Designing a nanobody against a Burkholderiales thioesterase superfamily protein

The starting design is a 112-residue nanobody that sits against a proline-rich loop and the adjoining helix of its target, a thioesterase superfamily protein from Burkholderiales.

Target sequence: MHEFSGGWFWRMHRGELPPPPVSLLLKQRIVRIDLERGELDADFEADASFANPAGHVQGGMLAAMLDALTASVVDATLQAGERVASLSLNVSFLKAAQVGPIQGRAHLVRKGRTVAHAGAELVQGDIAVASATAVCMVVPQAGR

Starting nanobody: EVQLVESGGGLVQAGGSLRLSCVASGITIANDPMAWYRQPPGNERDWVATILFDNTAYADSVKGRFTVSRDNAKNTLYLQMNSLEPEDTATYYCWDYVREIWGQGTLVTVSS

In silico complex, binder last:
Amino acid sequence: MHEFSGGWFWRMHRGELPPPPVSLLLKQRIVRIDLERGELDADFEADASFANPAGHVQGGMLAAMLDALTASVVDATLQAGERVASLSLNVSFLKAAQVGPIQGRAHLVRKGRTVAHAGAELVQGDIAVASATAVCMVVPQAGR
Amino acid sequence: EVQLVESGGGLVQAGGSLRLSCVASGITIANDPMAWYRQPPGNERDWVATILFDNTAYADSVKGRFTVSRDNAKNTLYLQMNSLEPEDTATYYCWDYVREIWGQGTLVTVSS
């Protein structure tokens, strides 16, 4: 039971728990998981309603994707009874992002017992459009 | 005053269909993420489906057979259940993520 059960990430990935509602909005789909290398890739789709006045994807929506990525790669390493809480997210906006598909890549930088560091980037058409670093805390999961 | 009320449950033969309704009163649910859960006899509640605007997600056990939808004019959430199996026997609940409230449930019994 515990050997294939993890934190909320794996239960959600197996379809046992609902994805966070924000994942539905972002159209997040996990496409690759490599725990040996501490890596996770996900696809997103930026809806037209995400556009700023210039017609580009609003930076806050890119930040939401990057937060989901860094939290997910940390969450994938957690055991039952643990969850991830983001403490900080530092985002760099590198190029204007267009409405439509966006690919995301996340990696662990370091994972300790209570604190984890992760990075992520968003790519469109082989061009990096945004990147982030995050600090996450591993906290007990309330009575689940 | 604020409540979710499920209806549409009943006894149905395997292979049959049912449509469940969840009517909200005292709140407007149009912009809330909403879910269906089910509790099989003697078991914990299991997630079935979630909807936010036009976006949906389903548990693997019901994909392709169940459809969640909503009618905002009627303040109502629906669950269309097709190709029902005895394993679908459960009390079905609707859940509002924002308000953190459950309905009272509606029993679905699928006979073989």

Numbering is sequential along each chain and follows no antibody scheme. The nanobody's framework residue W47 lies against target loop residues G15, L17, P18 and P19. P33 in CDR1, L52 in CDR2 and Y97 in CDR3 meet target P21 in the helix. T50, N55 and A57, all in CDR2, gather around target L24, with A57 also reaching P19.

Every structure and binding effect here is computed, and none is measured. Each trial is compared with the parent, the best design so far. Substitutions are always in the nanobody.

Trial 1. T50 rests against target L24. What happens when T50F puts an aromatic ring there? Prediction: The variant is predicted to bind worse. It has no reliable docking arrangement, possibly because the ring is too large for the space.

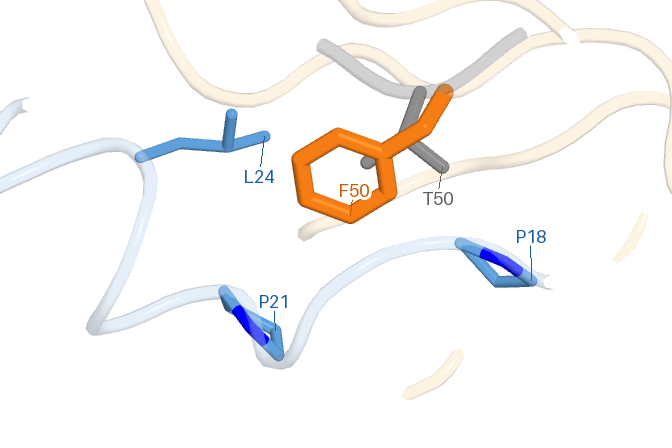
T50F beside target P18, P21 and L24, with the old side chain gray, the new one orange and target residues blue, as in all close-ups. Here and below, any dashes link polar atoms that lie close in one sampled model; the text follows the consensus of the predictions, so the two can differ.

Trial 2. A59 in CDR2 only grazes target G15. How does the longer side chain of A59L fare? Prediction: The substitution is computed to be unfavorable. The binding geometry becomes uncertain, and so slight an original contact offers little explanation.

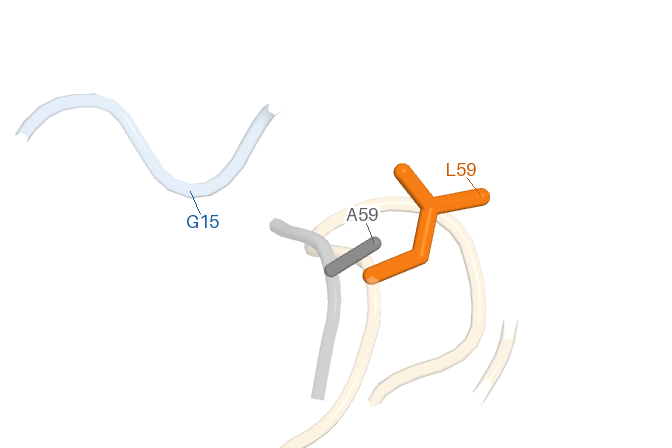
A59L near target G15.

Trial 3. P33 touches target P21, A57 touches P19 and L24, and A59 brushes G15. What does P33A/A57Y/A59Y do? Prediction: Predicted affinity decreases, and no dependable complex emerges. The tyrosines may crowd the target, but the three effects cannot be separated.

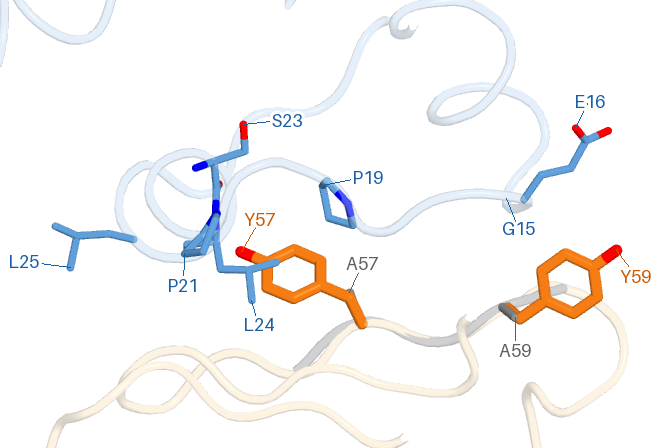
A57Y and A59Y laid onto the parent's pose, with target G15, E16, P19, P21 and S23 to L25.

Trial 4. N55 lies against target L24, while F53 in CDR2 and R99 in CDR3 have no lasting target contact. What follows from F53G/N55L/R99N? Prediction: The combination is predicted to diminish binding. The nanobody cannot be placed with confidence, and no single substitution can be blamed.

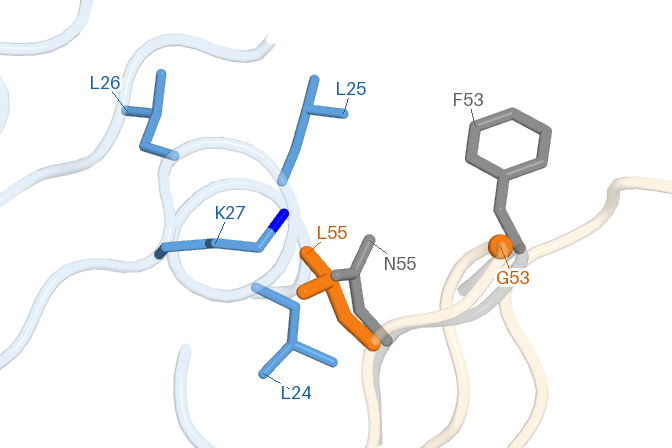
N55L and F53G laid onto the parent's pose, with target L24, L25, L26 and K27.

Trial 5. T50V replaces the hydroxyl of T50, next to target L24, with a methyl group. Does the exchange matter? Prediction: Predicted affinity increases greatly, and this variant becomes the parent. V50 contacts both target P18 and L24, while nanobody W47 trades its packing against G15 for a hydrogen bond to that residue's backbone. Valine probably suits this nonpolar patch because it keeps threonine's compact shape without a polar group to bury.

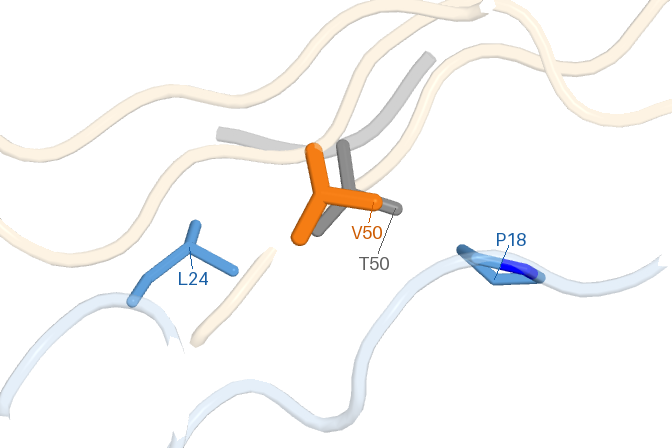
T50V with target P18 and L24.

Trial 6. In the new parent, N55 touches target L24 and hydrogen-bonds to K27. What is the effect of N55P? Prediction: The substitution is predicted to be deleterious. P55 still meets L24, and nanobody L52 gains contact with target L25, but the bond to K27 is gone. Losing that polar partner or constraining the CDR2 backbone may outweigh the added packing.

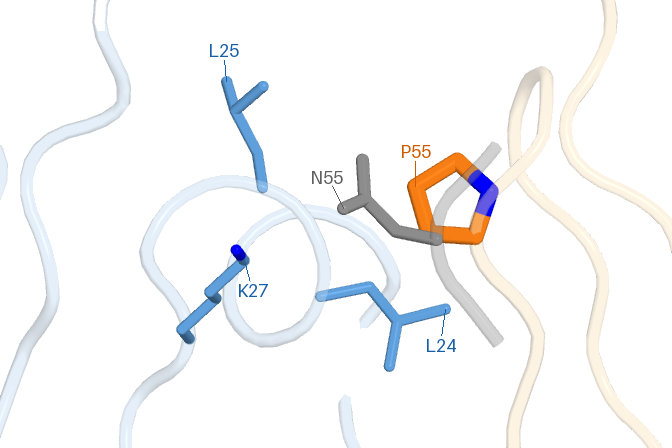
N55P with target L24, L25 and K27.

Trial 7. V50 nestles against target P18 and L24. What if V50G removes its side chain? Prediction: The variant is predicted to bind far worse and finds no convincing position on the target. Glycine likely leaves a gap. Together with the threonine and phenylalanine results, this suggests that the site favors a nonpolar side chain of modest size.

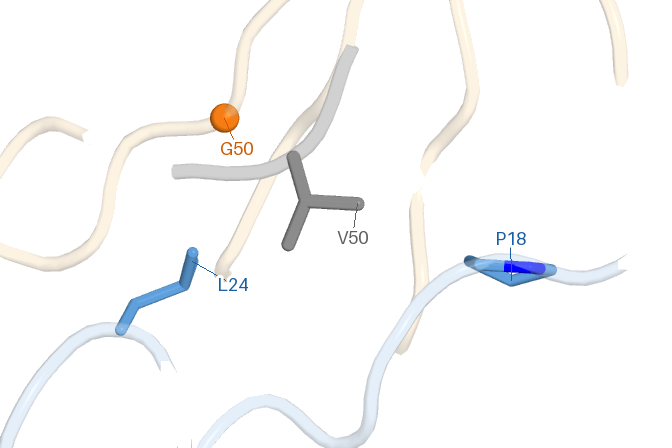
V50G with target P18 and L24.

Trial 8. The methyl group of A57 meets target P19 and L24. How does A57L, with more hydrophobic surface, compare? Prediction: It is computed to be strongly unfavorable, with no well-defined complex. Alanine may already fill the available room, so that leucine pushes the partners apart.

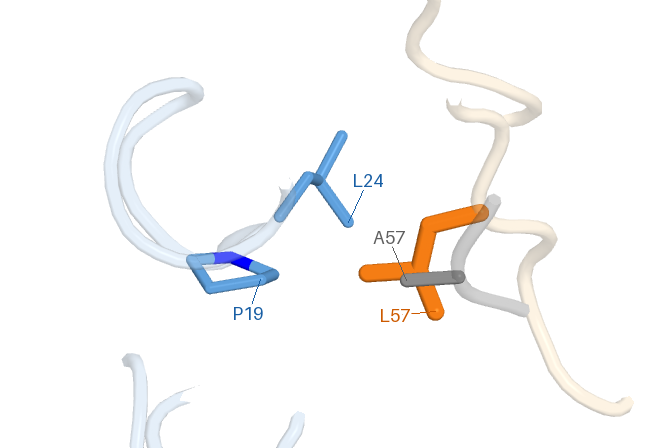
A57L with target P19 and L24.

Trial 9. N55 engages target L24 and K27, A57 touches P19 and L24, and Y97 rests on P21. What comes of N55G/A57P/Y97D? Prediction: Predicted affinity decreases sharply, and the docking is unresolved. The set removes a hydrogen-bonding group, alters the CDR2 backbone and swaps a ring for a charge, any of which could be responsible.

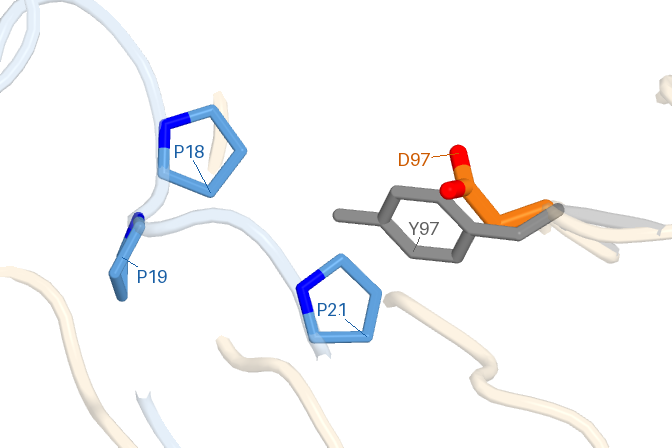
Y97D laid onto the parent's pose, with target P18, P19 and P21.

Trial 10. Y97E changes only the tyrosine lying on target P21. What does glutamate do there? Prediction: It is predicted to diminish binding severely, leaving no trustworthy arrangement. Aromatic rings pack well against proline, whereas a carboxylate is costly to shield from water and probably a poor partner for this surface.

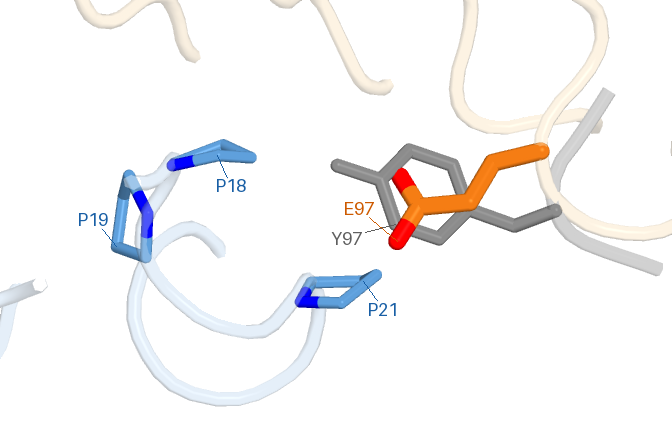
Y97E with target P18, P19 and P21.

Trial 11. I51 in CDR2 makes only glancing contact with target L24. What does the smaller, more polar I51T bring? Prediction: The substitution is predicted to be beneficial and is carried forward. T51 remains marginal to the interface, while nanobody N55 loses its hydrogen bond to target K27 and A57 loses contact with L24. These contacts do not explain the gain.

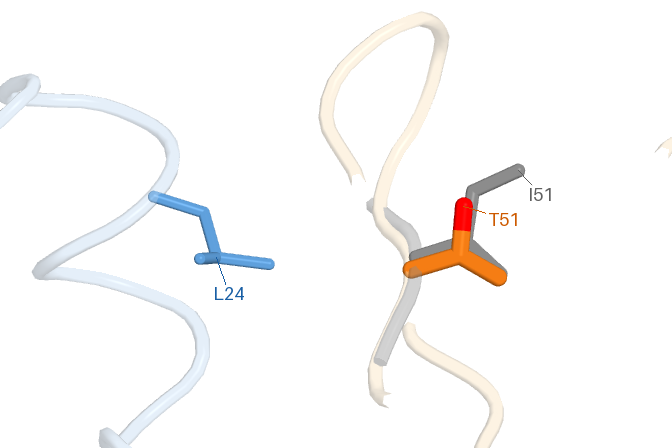
I51T near target L24.

Trial 12. A30 in CDR1 has no persistent contact with the target. Does adding a hydroxyl through A30S make a difference? Prediction: The substitution is predicted to be about neutral, and the parent stays. S30 also makes no steady contact, which probably accounts for the indifference.

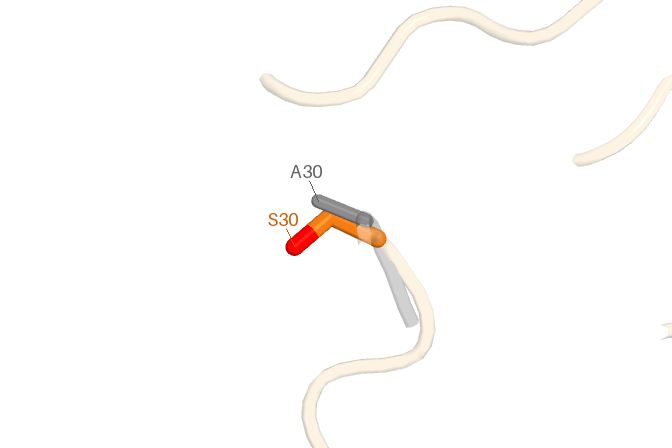
A30S, with no target residue close enough to be drawn.

Trial 13. N55 touches target L24, Y97 touches P21, and R99 has no regular partner on the target. How does N55P/Y97F/R99N fare? Prediction: The trio is computed to be highly unfavorable, and its placement is unreliable. N55P carried a predicted cost in an earlier parent, so this result cannot establish whether Y97 needs its hydroxyl.

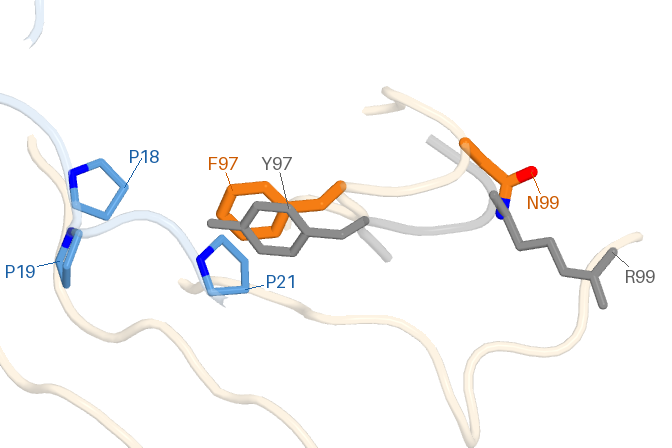
Y97F and R99N with target P18, P19 and P21.

Trial 14. A30 and F53 make no steady target contact, and N55 sits against target L24. What does A30S/F53G/N55E do? Prediction: The combination is predicted to boost binding and becomes the parent. E55 lies along target K27 and forms a salt bridge with it, and nanobody L52 gains contact with L25. S30 and G53 stay out of steady contact. The charge pairing is a plausible cause and A30S alone looked neutral, but the effects of N55E and F53G remain entangled.

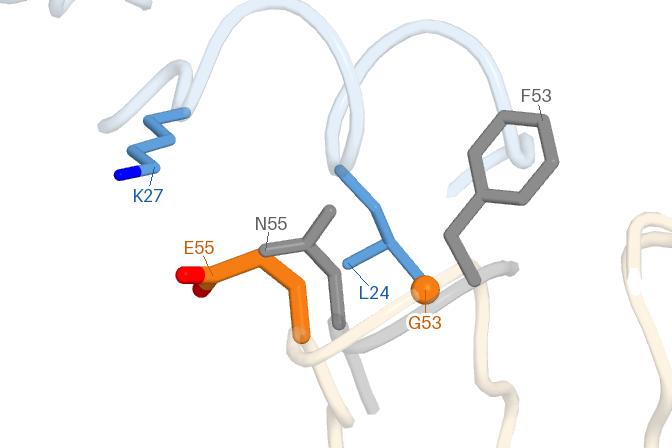
N55E and F53G with target L24 and K27.

Trial 15. L52 now lies against target L24 and L25. What happens when L52A shortens it? Prediction: Predicted affinity decreases. A52 touches target P21 and L24 but not L25, while nanobody E55 picks up contact with L24. Leucine's longer reach probably covers this hydrophobic part of the helix better.

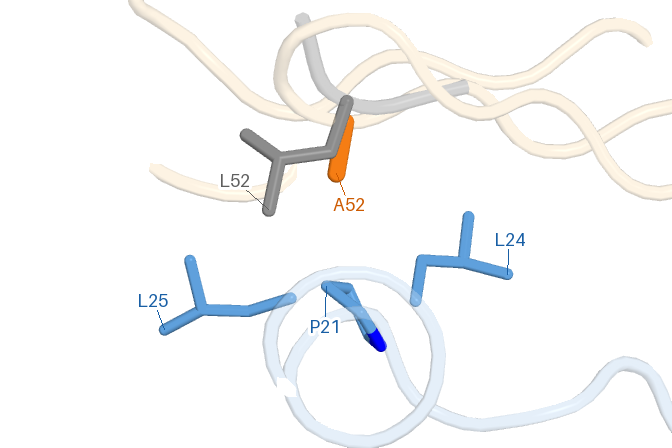
L52A with target P21, L24 and L25.

Trial 16. P33 meets target P21, T51 skims L24, and L52 covers L24 and L25. What is the result of P33S/T51G/L52N? Prediction: The variant is predicted to bind much worse, with no credible docked structure. Polar groups facing nonpolar residues could be the cause, as could a more flexible backbone, and the individual contributions are unknown.

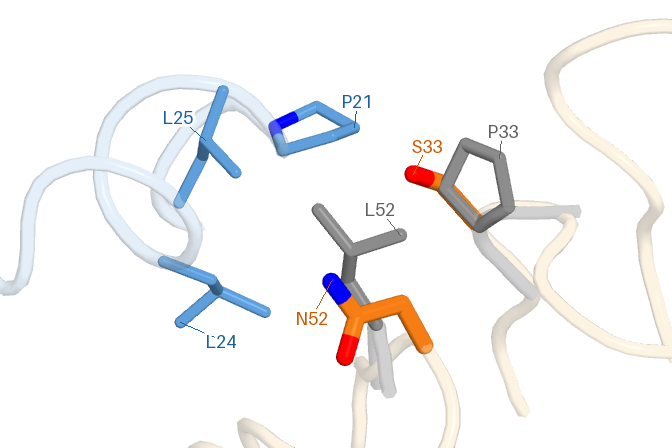
L52N and P33S laid onto the parent's pose, with target P21, L24 and L25.

Trial 17. In the current parent, A57 contacts only target P19. How does A57L behave in this setting? Prediction: It is again computed to be strongly unfavorable, and the nanobody has no clear position. The same result in two parents supports the idea that space here is tight.

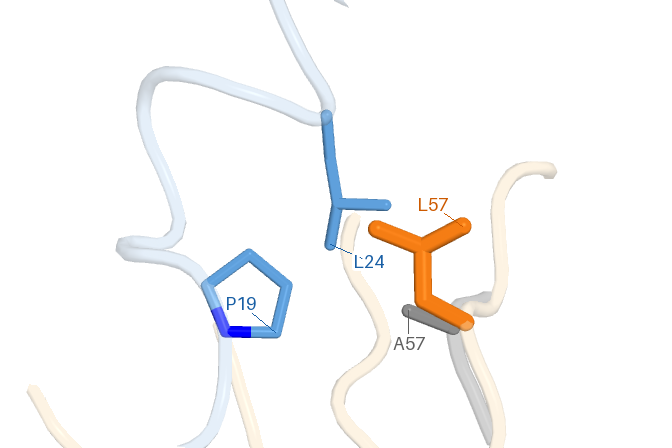
A57L in the current parent, with target P19 and L24.

Trial 18. P33 rests on target P21, E55 pairs with K27, and A57 touches P19. What does P33Q/E55D/A57N do? Prediction: The set is predicted to be highly deleterious, and its docking is uncertain. Aspartate keeps the charge with less reach, while the two amides bring polar bulk toward target prolines. Any of these might contribute.

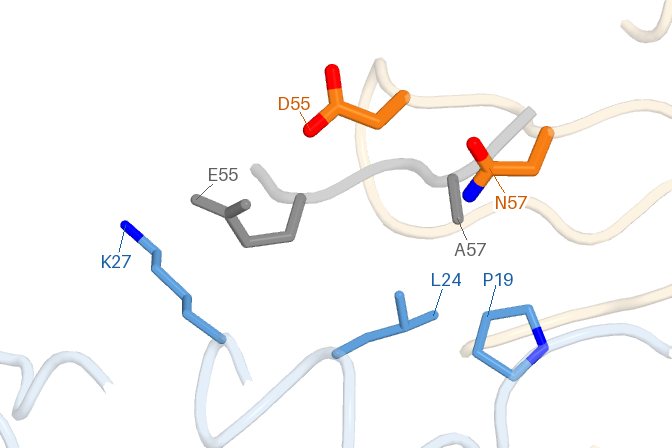
A57N and E55D with target P19, L24 and K27.

The best design is the one from trial 14, carrying A30S/T50V/I51T/F53G/N55E. It is predicted to bind far better than the starting nanobody, with moderate confidence in the modelled interface.

Final nanobody: EVQLVESGGGLVQAGGSLRLSCVASGITISNDPMAWYRQPPGNERDWVAVTLGDETAYADSVKGRFTVSRDNAKNTLYLQMNSLEPEDTATYYCWDYVREIWGQGTLVTVSS

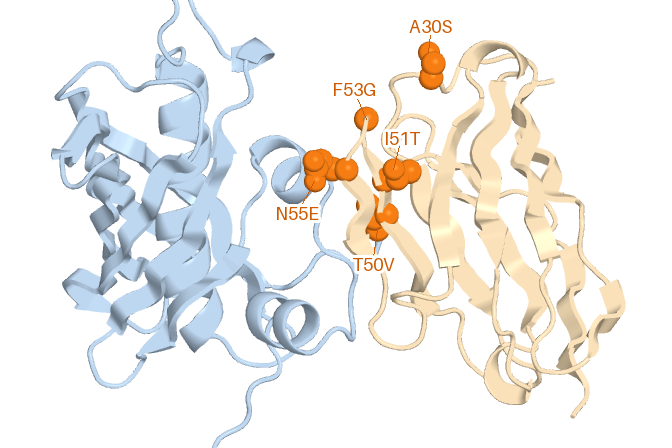
The whole final complex, with the target pale blue, the nanobody pale orange and side chains that differ from the start shown as orange spheres.

The predictions favor a binder that fits closely over the target's nonpolar loop and helix. They most clearly support a compact hydrophobic side chain at nanobody position 50, where valine meets target P18 and L24. They also favor leucine at 52 against L24 and L25, a small alanine at 57 against P19, and tyrosine at 97 against P21. P33 also contacts target P21 but is only ever changed in combination. W47, never varied, lies on L17, P18 and P19 and hydrogen-bonds to the G15 backbone.

The favored design also has glutamate at 55 opposite target K27, introduced together with S30 and G53, and threonine at 51, whose predicted benefit is unexplained. The predictions argue against glycine or a bulky ring at 50, shortening L52, proline at 55, leucine at 57 or 59, and an acidic residue at 97.